Mutating a minibinder against a Pandoraea membrane protein

An arginine sits on a loop at this binding site, offering a positive charge, hydrogen-bond donors and a long stem to pack against. It belongs to the target, a membrane protein from Pandoraea, or possibly one domain of it. All structures and binding changes here come from computation, not experiment.

The target sequence is: MEPECEKYVNPTPVAAATSAPVKRITLDASLLFGFNQFALSDLRPEGRAKLDSIAASLGDNVAHGERIKVAGYTDRIGSQAYNQQLSLHRAQTVRDYFASRGIDAHRIDAVGMGSANPVSSECPDGRSTAAVQCLAVDRRVTIETVPVVASQPH

The starting 65-residue minibinder is: QFSDEEYSLLENLIDQYIYAKKNGIKSGTIKLLNTGKTFTVEEFEKILEKRGPDIEEALKVVFKQ

Backbone model:
């Protein structure tokens, strides 16, 4: 008979089975906001199709009580305070689009991250327009699922 | 000297330009959000080529011409 105490030590991967995988999707701002940076009616067809697909996939997460975090980002150009506000506006527009597709807006947290967590590399220093073009990948929105405390099954 | 908003509006124009070039959109225009002023993709490309090494020179053409 094997000792069961070793199975009680918390290295068991049961935690991986207790939550759905976190979904994380990144959309470039240039794909999302091409002709009017904040209006829902001006989303590009490809960007809208991607947001629609994401919204459809999020239905199960919201049904299980999860929240959706939408984070906006800028590049390093400009002041920190302004970049914070711009990034928040980007996130809010995506949240509002998801609400228009039937996701409860109270389940969606829109946050501005400013120039945090850059993903660009090997871009020119300074602020030439070549640098701004190279930094385009930092101008993005991310969409993530966030587990929340669910009510009892009954 | 240019405001944070003016820098951000130029970045938006650059994003519109990047999209147009990536997708071969030749009949498109790009629009300055605060004034509605428009540029063809070709016009904006010339601004980037002539003024782009210094972002403030590009800003002068976009906002103060």
């Amino acid at each position: 008979m094997e000792p069961e105490c070793e199975k009680y030590v918390n290295p068991t991967p049961v935690a991986a089975a207790t939550s759905a995988p976190v979904k994380r999707i990144t959309l470039d701002a240039s794909l999302l906001f091409g002709f009017n940076q904040f209006a829902l009616s001006d989303l590009r067809p490809e960007g809208r199709a991607k947001l629609d697909s994401i919204a459809a996939s999020l239905g199960d997460n919201v049904a299980h009580g999860e929240r959706i975090k939408v984070a906006g980002y800028t590049d390093r150009i400009g002041s920190q305070a302004y970049n914070q506000q711009l990034s928040l506006h980007r996130a809010q527009t995506v949240r509002d689009y998801f609400a228009s597709r039937g996701i409860d807006a109270h389940r969606i947290d829109a946050v501005g991250m400013g120039s945090a967590n850059p993903v660009s590399s090997e871009c020119p220093d300074g602020r030439s327009t070549a640098a701004v073009q190279c930094l385009a990948v930092d101008r993005r929105v991310t969409i993530e699922t966030v587990p929340v405390v669910a009510s009892q099954p009954h | 000297q240019f405001s944070d908003e003016e820098y951000s509006l130029l970045e938006n124009l650059i994003d519109q330009y990047i999209y147009a070039k990536k997708n071969g959109i030749k009949s498109g225009t790009i629009k300055l959000l605060n004034t509605g002023k428009t540029f063809t993709v070709e016009e904006f490309e010339k601004i980037l080529e002539k003024r782009g090494p210094d972002i403030e020179e590009a800003l002068k053409v976009v906002f103060k011409q």

That arginine is Arg127. The binder lays its first helix across the site, and a loop between its second and third helices approaches the target's Thr129. Mutations are always in the binder, and each mutant is built on and compared with the best design so far.

The first mutant combines tyrosine 7 to glutamine with glutamate 11 to phenylalanine, and it appears in the model to impair binding severely. In the first helix, Tyr7 hydrogen-bonds to and lies against the target's Arg127, while Glu11 touches its Ile77 and Val132. The mutant has no reliable pose, so the lost ring and the added bulk both remain suspects.

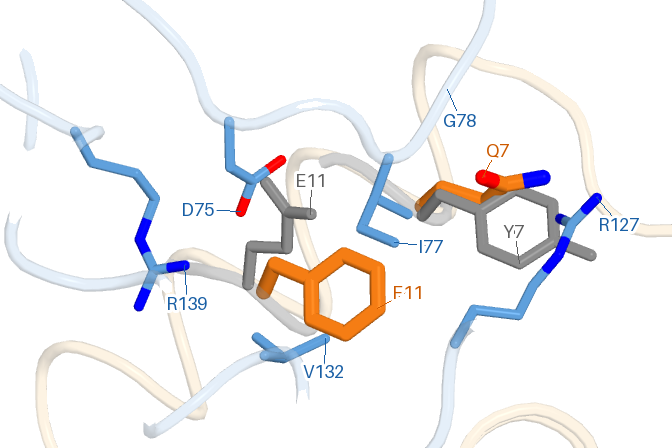
Tyrosine 7 to glutamine and glutamate 11 to phenylalanine, overlaid on the earlier pose near Arg127, Ile77 and Val132, with old side chains gray, new ones orange and target residues blue. Only one of the repeated predictions is pictured each time, with dashes for its possible hydrogen bonds; the text follows the consensus of the predictions, so the two can differ.

Here tyrosine 19 to arginine lowers predicted binding sharply. Tyr19, further along the same helix, rests against the target's Arg44. The model cannot place the mutant with confidence, but putting one positive charge beside another is a plausible cause.

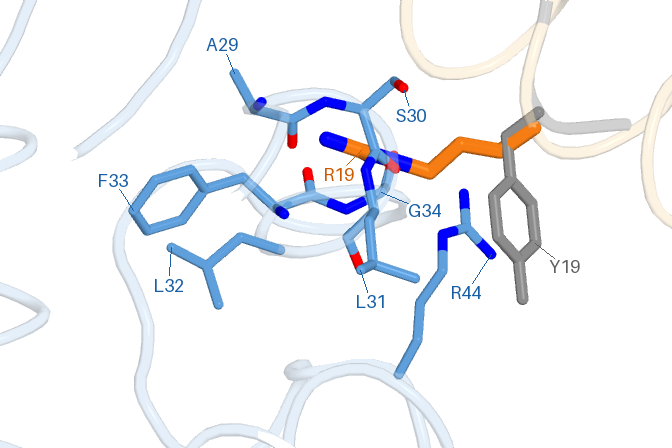
Tyrosine 19 to arginine, overlaid on the earlier pose near the target's Leu31 and Arg44.

Predicted binding after glutamate 5 to isoleucine and glutamate 11 to aspartate: reduced. Glu5 only grazes the target's Tyr82, and Glu11 lies near the like-charged Asp75. Aspartate keeps that charge with less carbon for packing, though the pose is uncertain and either mutation could be responsible.

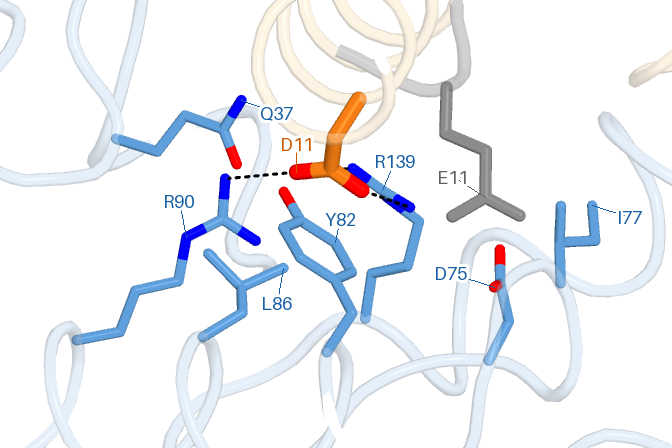
Glutamate 11 to aspartate, with the target's Asp75, Ile77 and Arg139.

Predicted affinity after glutamate 56 to aspartate: greatly improved. Glu56, in the third helix, has no consistent target contact, whereas Asp56 forms a salt bridge with the target's Arg127. The shorter side chain probably holds the charge in a better place. Elsewhere, the binder's Ser8, Lys31 and Ile55 gain contacts with the target's Tyr82, Phe35 and Thr129 respectively, while Ile18 eases away from the target's Gln133. This becomes the best design so far.

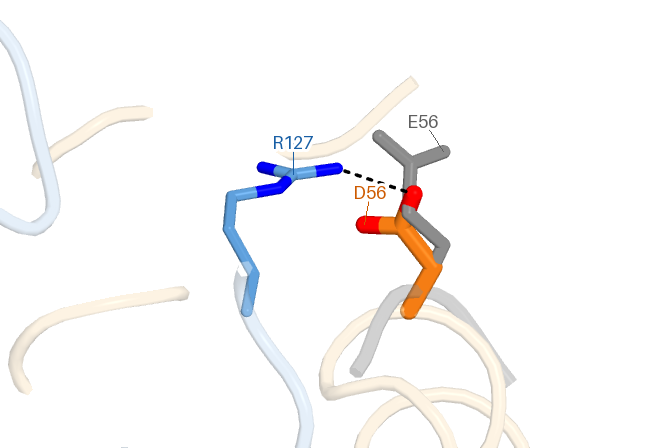
Glutamate 56 to aspartate, with the target's Arg127.

The next mutant models aspartate 54 to tyrosine, which appears to weaken binding drastically. Asp54, in the loop before the third helix, just brushes the target's Arg127 and Ser128, and the mutant gives no dependable pose. Such light contact doesn't explain the drop, though the loop's shape or charge may matter.

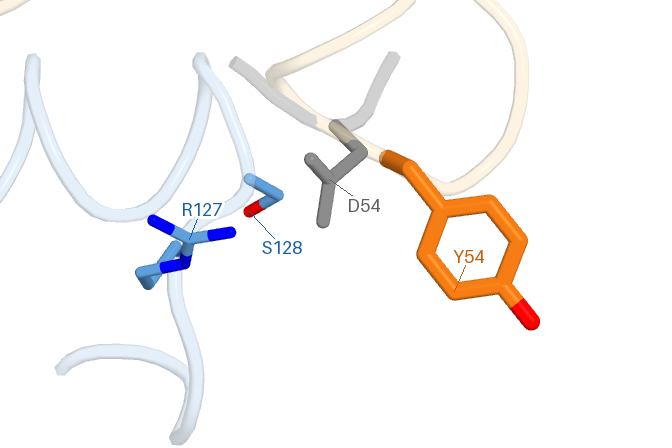
Aspartate 54 to tyrosine, overlaid on the earlier pose by the target's Arg127 and Ser128.

Here glutamate 11 to threonine with leucine 33 to alanine raises predicted binding. Thr11 removes the negative charge near the target's Asp75, keeps the contact with Val132 and adds one with Arg139. In a binder loop, Ala33 touches the target's Phe35 where leucine touched Asn36. The binder's Asp15 also settles against Arg139. Relief of repulsion is a reasonable guess, but the credit can't be split, and both mutations are carried forward.

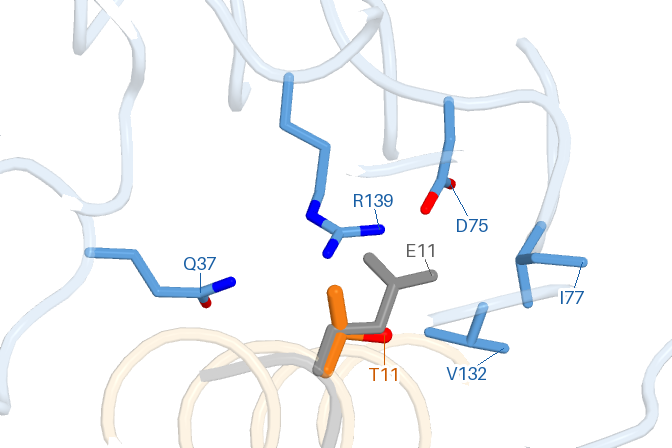
Glutamate 11 to threonine, with the target's Asp75, Val132 and Arg139.

Modeled binding after glutamate 5 to lysine and leucine 48 to isoleucine: about the same. Lys5 skims the target's Tyr82 just as glutamate did. Ile48, in the second helix, keeps leucine's packing against the target's Thr129 and adds a backbone hydrogen bond to it, with no evident benefit. Neither mutation is kept.

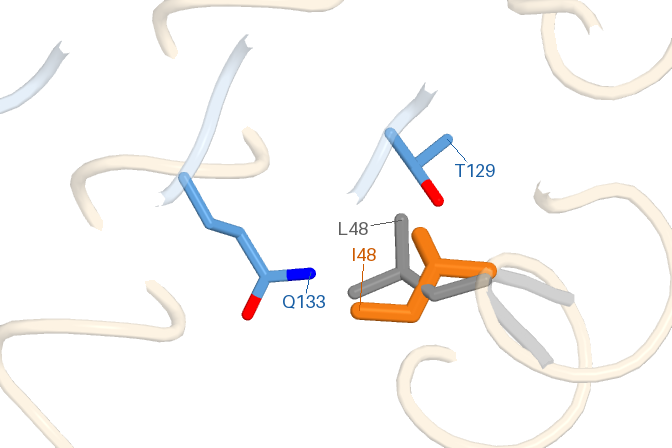
Leucine 48 to isoleucine, with the target's Thr129 and Gln133.

Expected affinity after isoleucine 18 to threonine: reduced. Ile18, in the first helix, lightly touches the target's Ser30, Gln133, Ala136 and Arg139. Threonine gains a hydrogen bond to Gln133, but the binder's Asp15 and Tyr19 lose their packing against the target's Arg139 and Leu31 respectively. Isoleucine may help seat its neighbors.

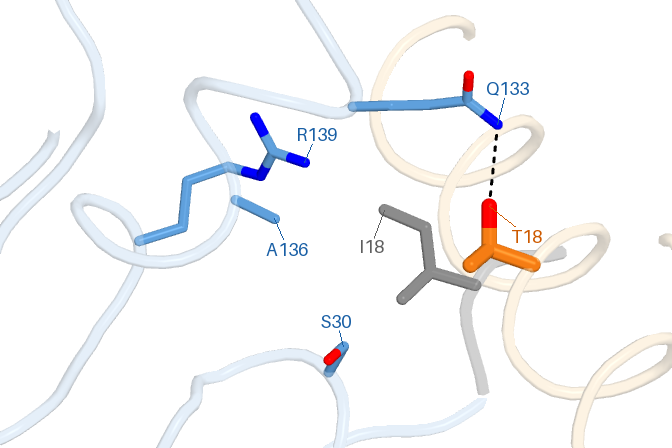
Isoleucine 18 to threonine, with the target's Ser30, Gln133, Ala136 and Arg139.

Modeled next are threonine 11 to valine and aspartate 15 to alanine, which together appear to impair binding heavily. Thr11 sits against the target's Val132 and Arg139, and Asp15, one helical turn along, salt-bridges to Arg139 and touches Ser30. No trustworthy pose emerges. Valine roughly preserves threonine's shape, so the missing charge is the likelier cause, though this pair can't establish that.

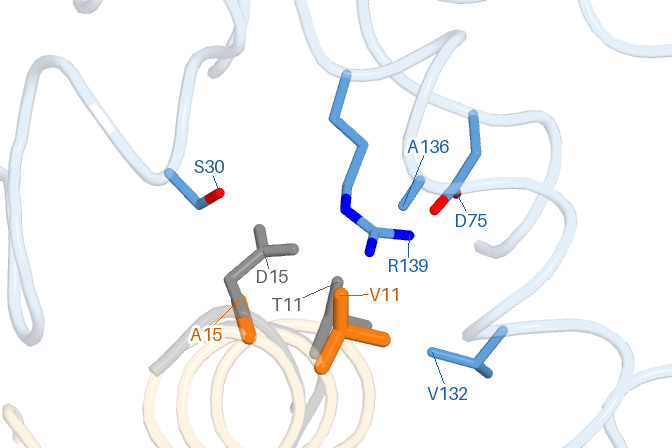
Threonine 11 to valine and aspartate 15 to alanine, with the target's Ser30, Val132 and Arg139.

Here aspartate 15 to histidine lowers predicted binding steeply. The mutant's placement is again uncertain, but this time position 15 changes alone. Histidine, like alanine, has no negative charge to offer the target's Arg139, which suggests that the salt bridge is an anchor.

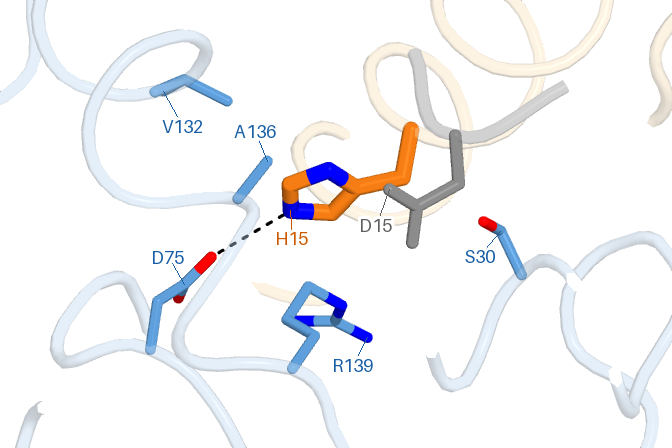
Aspartate 15 to histidine, with the target's Ser30 and Arg139.

Predicted binding after asparagine 12 to glutamate and aspartate 56 to isoleucine: greatly reduced. Asn12, in the first helix, hydrogen-bonds to the backbone of the target's Gly34 and nestles against Phe35 and Gln37. Glutamate lacks its amide donor, and isoleucine cannot replace Asp56's salt bridge to the target's Arg127. With no clear pose, either loss could account for the result.

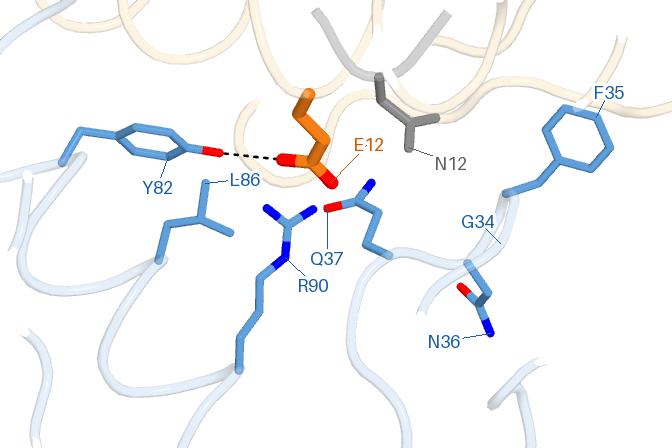
Asparagine 12 to glutamate, with the target's Gly34, Phe35 and Gln37.

Computed affinity after isoleucine 18 to tyrosine and glycine 52 to aspartate: much reduced. Tyr18 packs against and hydrogen-bonds to the target's Gln133. In the loop, Asp52 hydrogen-bonds to the target's Thr129, replacing glycine's backbone-to-backbone bond. However, the binder's Asn12 loses its bond to Gly34, and Ile14 and Asp15 lose packing against the target's Gln133 and Arg139. One or both larger side chains may be nudging the first helix out of place.

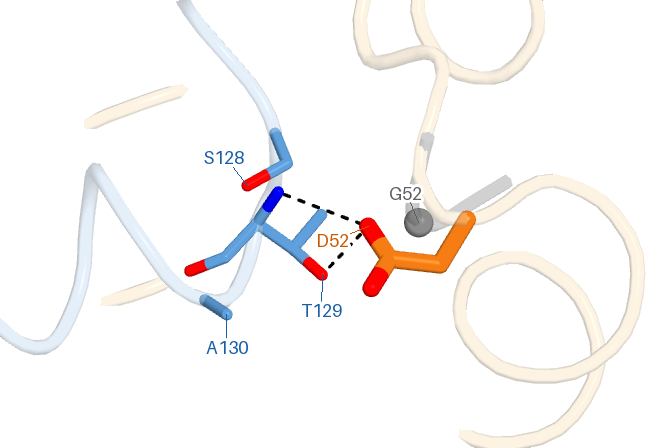
Glycine 52 to aspartate, with the target's Ser128, Thr129 and Ala130.

This mutant models tyrosine 19 to asparagine, and it appears to impair binding. In the best design so far, Tyr19 lies against the target's Leu31 and Arg44 and hydrogen-bonds to Glu46. Asparagine trades these for a bond to the backbone of the target's Ser30. Taken with the arginine mutant, this suggests that the site suits a long, uncharged aromatic side chain.

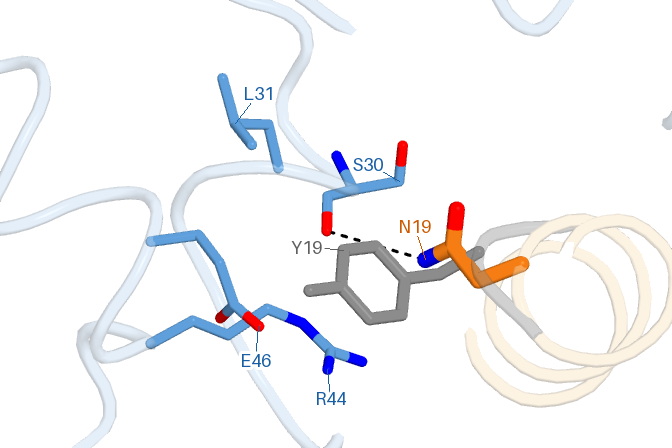
Tyrosine 19 to asparagine, with the target's Ser30, Leu31, Arg44 and Glu46.

Here aspartate 4 to methionine with asparagine 23 to tyrosine lowers predicted binding. At the start of the first helix, Asp4 hydrogen-bonds to both the backbone and side chain of the target's Ser79. Methionine packs against the target's Gly78, Ser79 and Tyr82 but gives up those bonds. Position 23 merely shifts from grazing the target's Glu46 to grazing Leu31, so the lost bonds are the more likely, though unproven, explanation.

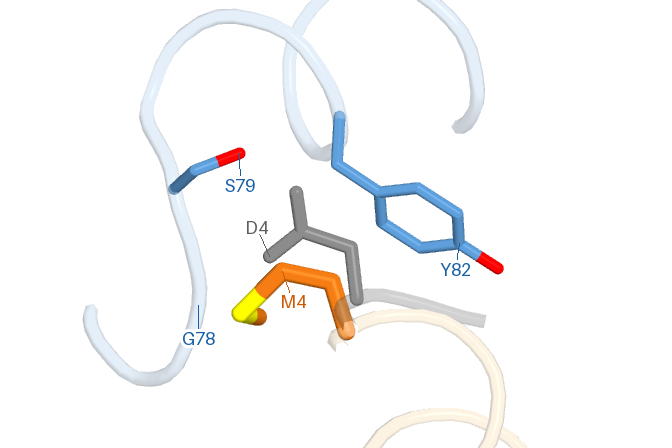
Aspartate 4 to methionine, with the target's Gly78, Ser79 and Tyr82.

Modeled binding after proline 53 to glycine and isoleucine 55 to leucine: improved. Pro53 hardly reaches the target's Ser128, whereas Gly53 hydrogen-bonds through its backbone to Thr129. Glycine has a backbone NH and a freedom to bend that proline lacks. Leu55 loses isoleucine's backbone bond to the target's Arg127, but extends its packing from Arg127 and Thr129 to Ser128 and Val132. Either mutation may help, and the pair becomes the best design so far.

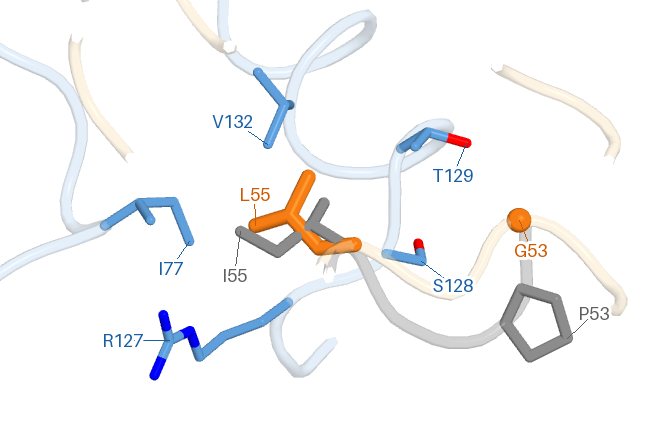
Proline 53 to glycine and isoleucine 55 to leucine, with the target's Arg127, Ser128, Thr129 and Val132.

Predicted affinity after tyrosine 7 to asparagine: greatly reduced. The model finds no convincing pose once Tyr7's hydrogen bond and packing with the target's Arg127 are removed. As with glutamine earlier, an amide probably cannot substitute for a broad ring against arginine.

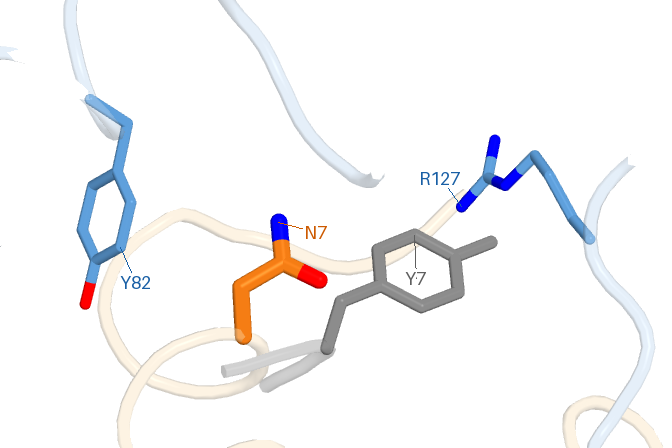
Tyrosine 7 to asparagine, overlaid on the earlier pose near the target's Tyr82 and Arg127.

What is modeled in this case is asparagine 23 to alanine, and it appears to leave binding essentially unaffected. Neither side chain keeps in touch with the target, and the mutation is not retained.

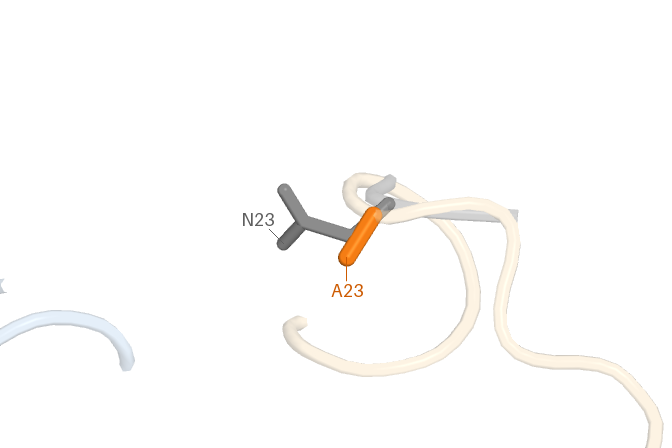
Asparagine 23 to alanine, with no target residue near enough to draw.

The best design overall carries glutamate 11 to threonine, leucine 33 to alanine, proline 53 to glycine, isoleucine 55 to leucine and glutamate 56 to aspartate. It is predicted to bind far better than the starting design, with a confidently modeled interface.

Its sequence is: QFSDEEYSLLTNLIDQYIYAKKNGIKSGTIKLANTGKTFTVEEFEKILEKRGGDLDEALKVVFKQ

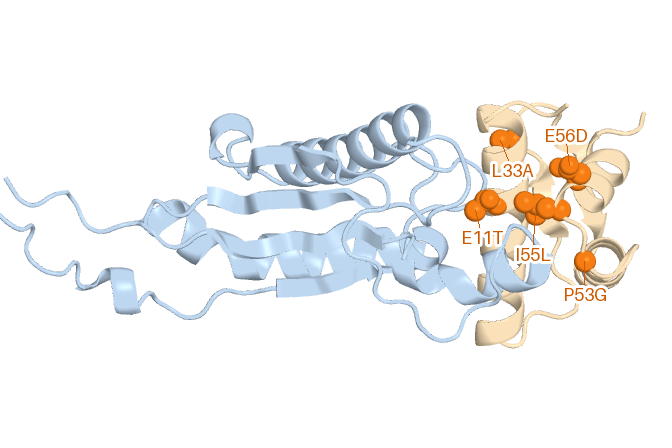
The final complex, with the target pale blue, the binder pale orange and the side chains that differ from the start as orange spheres.

For this target, the predictions favor a first helix with aromatic side chains at 7 and 19, facing the target's Arg127 and Arg44, and an aspartate at 15 paired with its Arg139. They also favor keeping the binder's Ile18 and, on evidence from paired mutations, hydrogen-bonding residues at 4 and 12 for the target's Ser79 and Gly34, with a small neutral residue at 11 near its Asp75.

Around the target's Thr129, the preferred combination is glycine at 53 for backbone bonding and leucine at 55 for packing. Aspartate is favored over glutamate at 56, although its salt bridge is not among the final model's contacts. Binder position 23 appears to contribute little.

The predictions argue against short amides in place of either interface tyrosine, a positive charge at 19, loss of the acid at 15 and a bulky ring at 54. They also warn against accepting a new hydrogen bond at the expense of contacts along the first helix.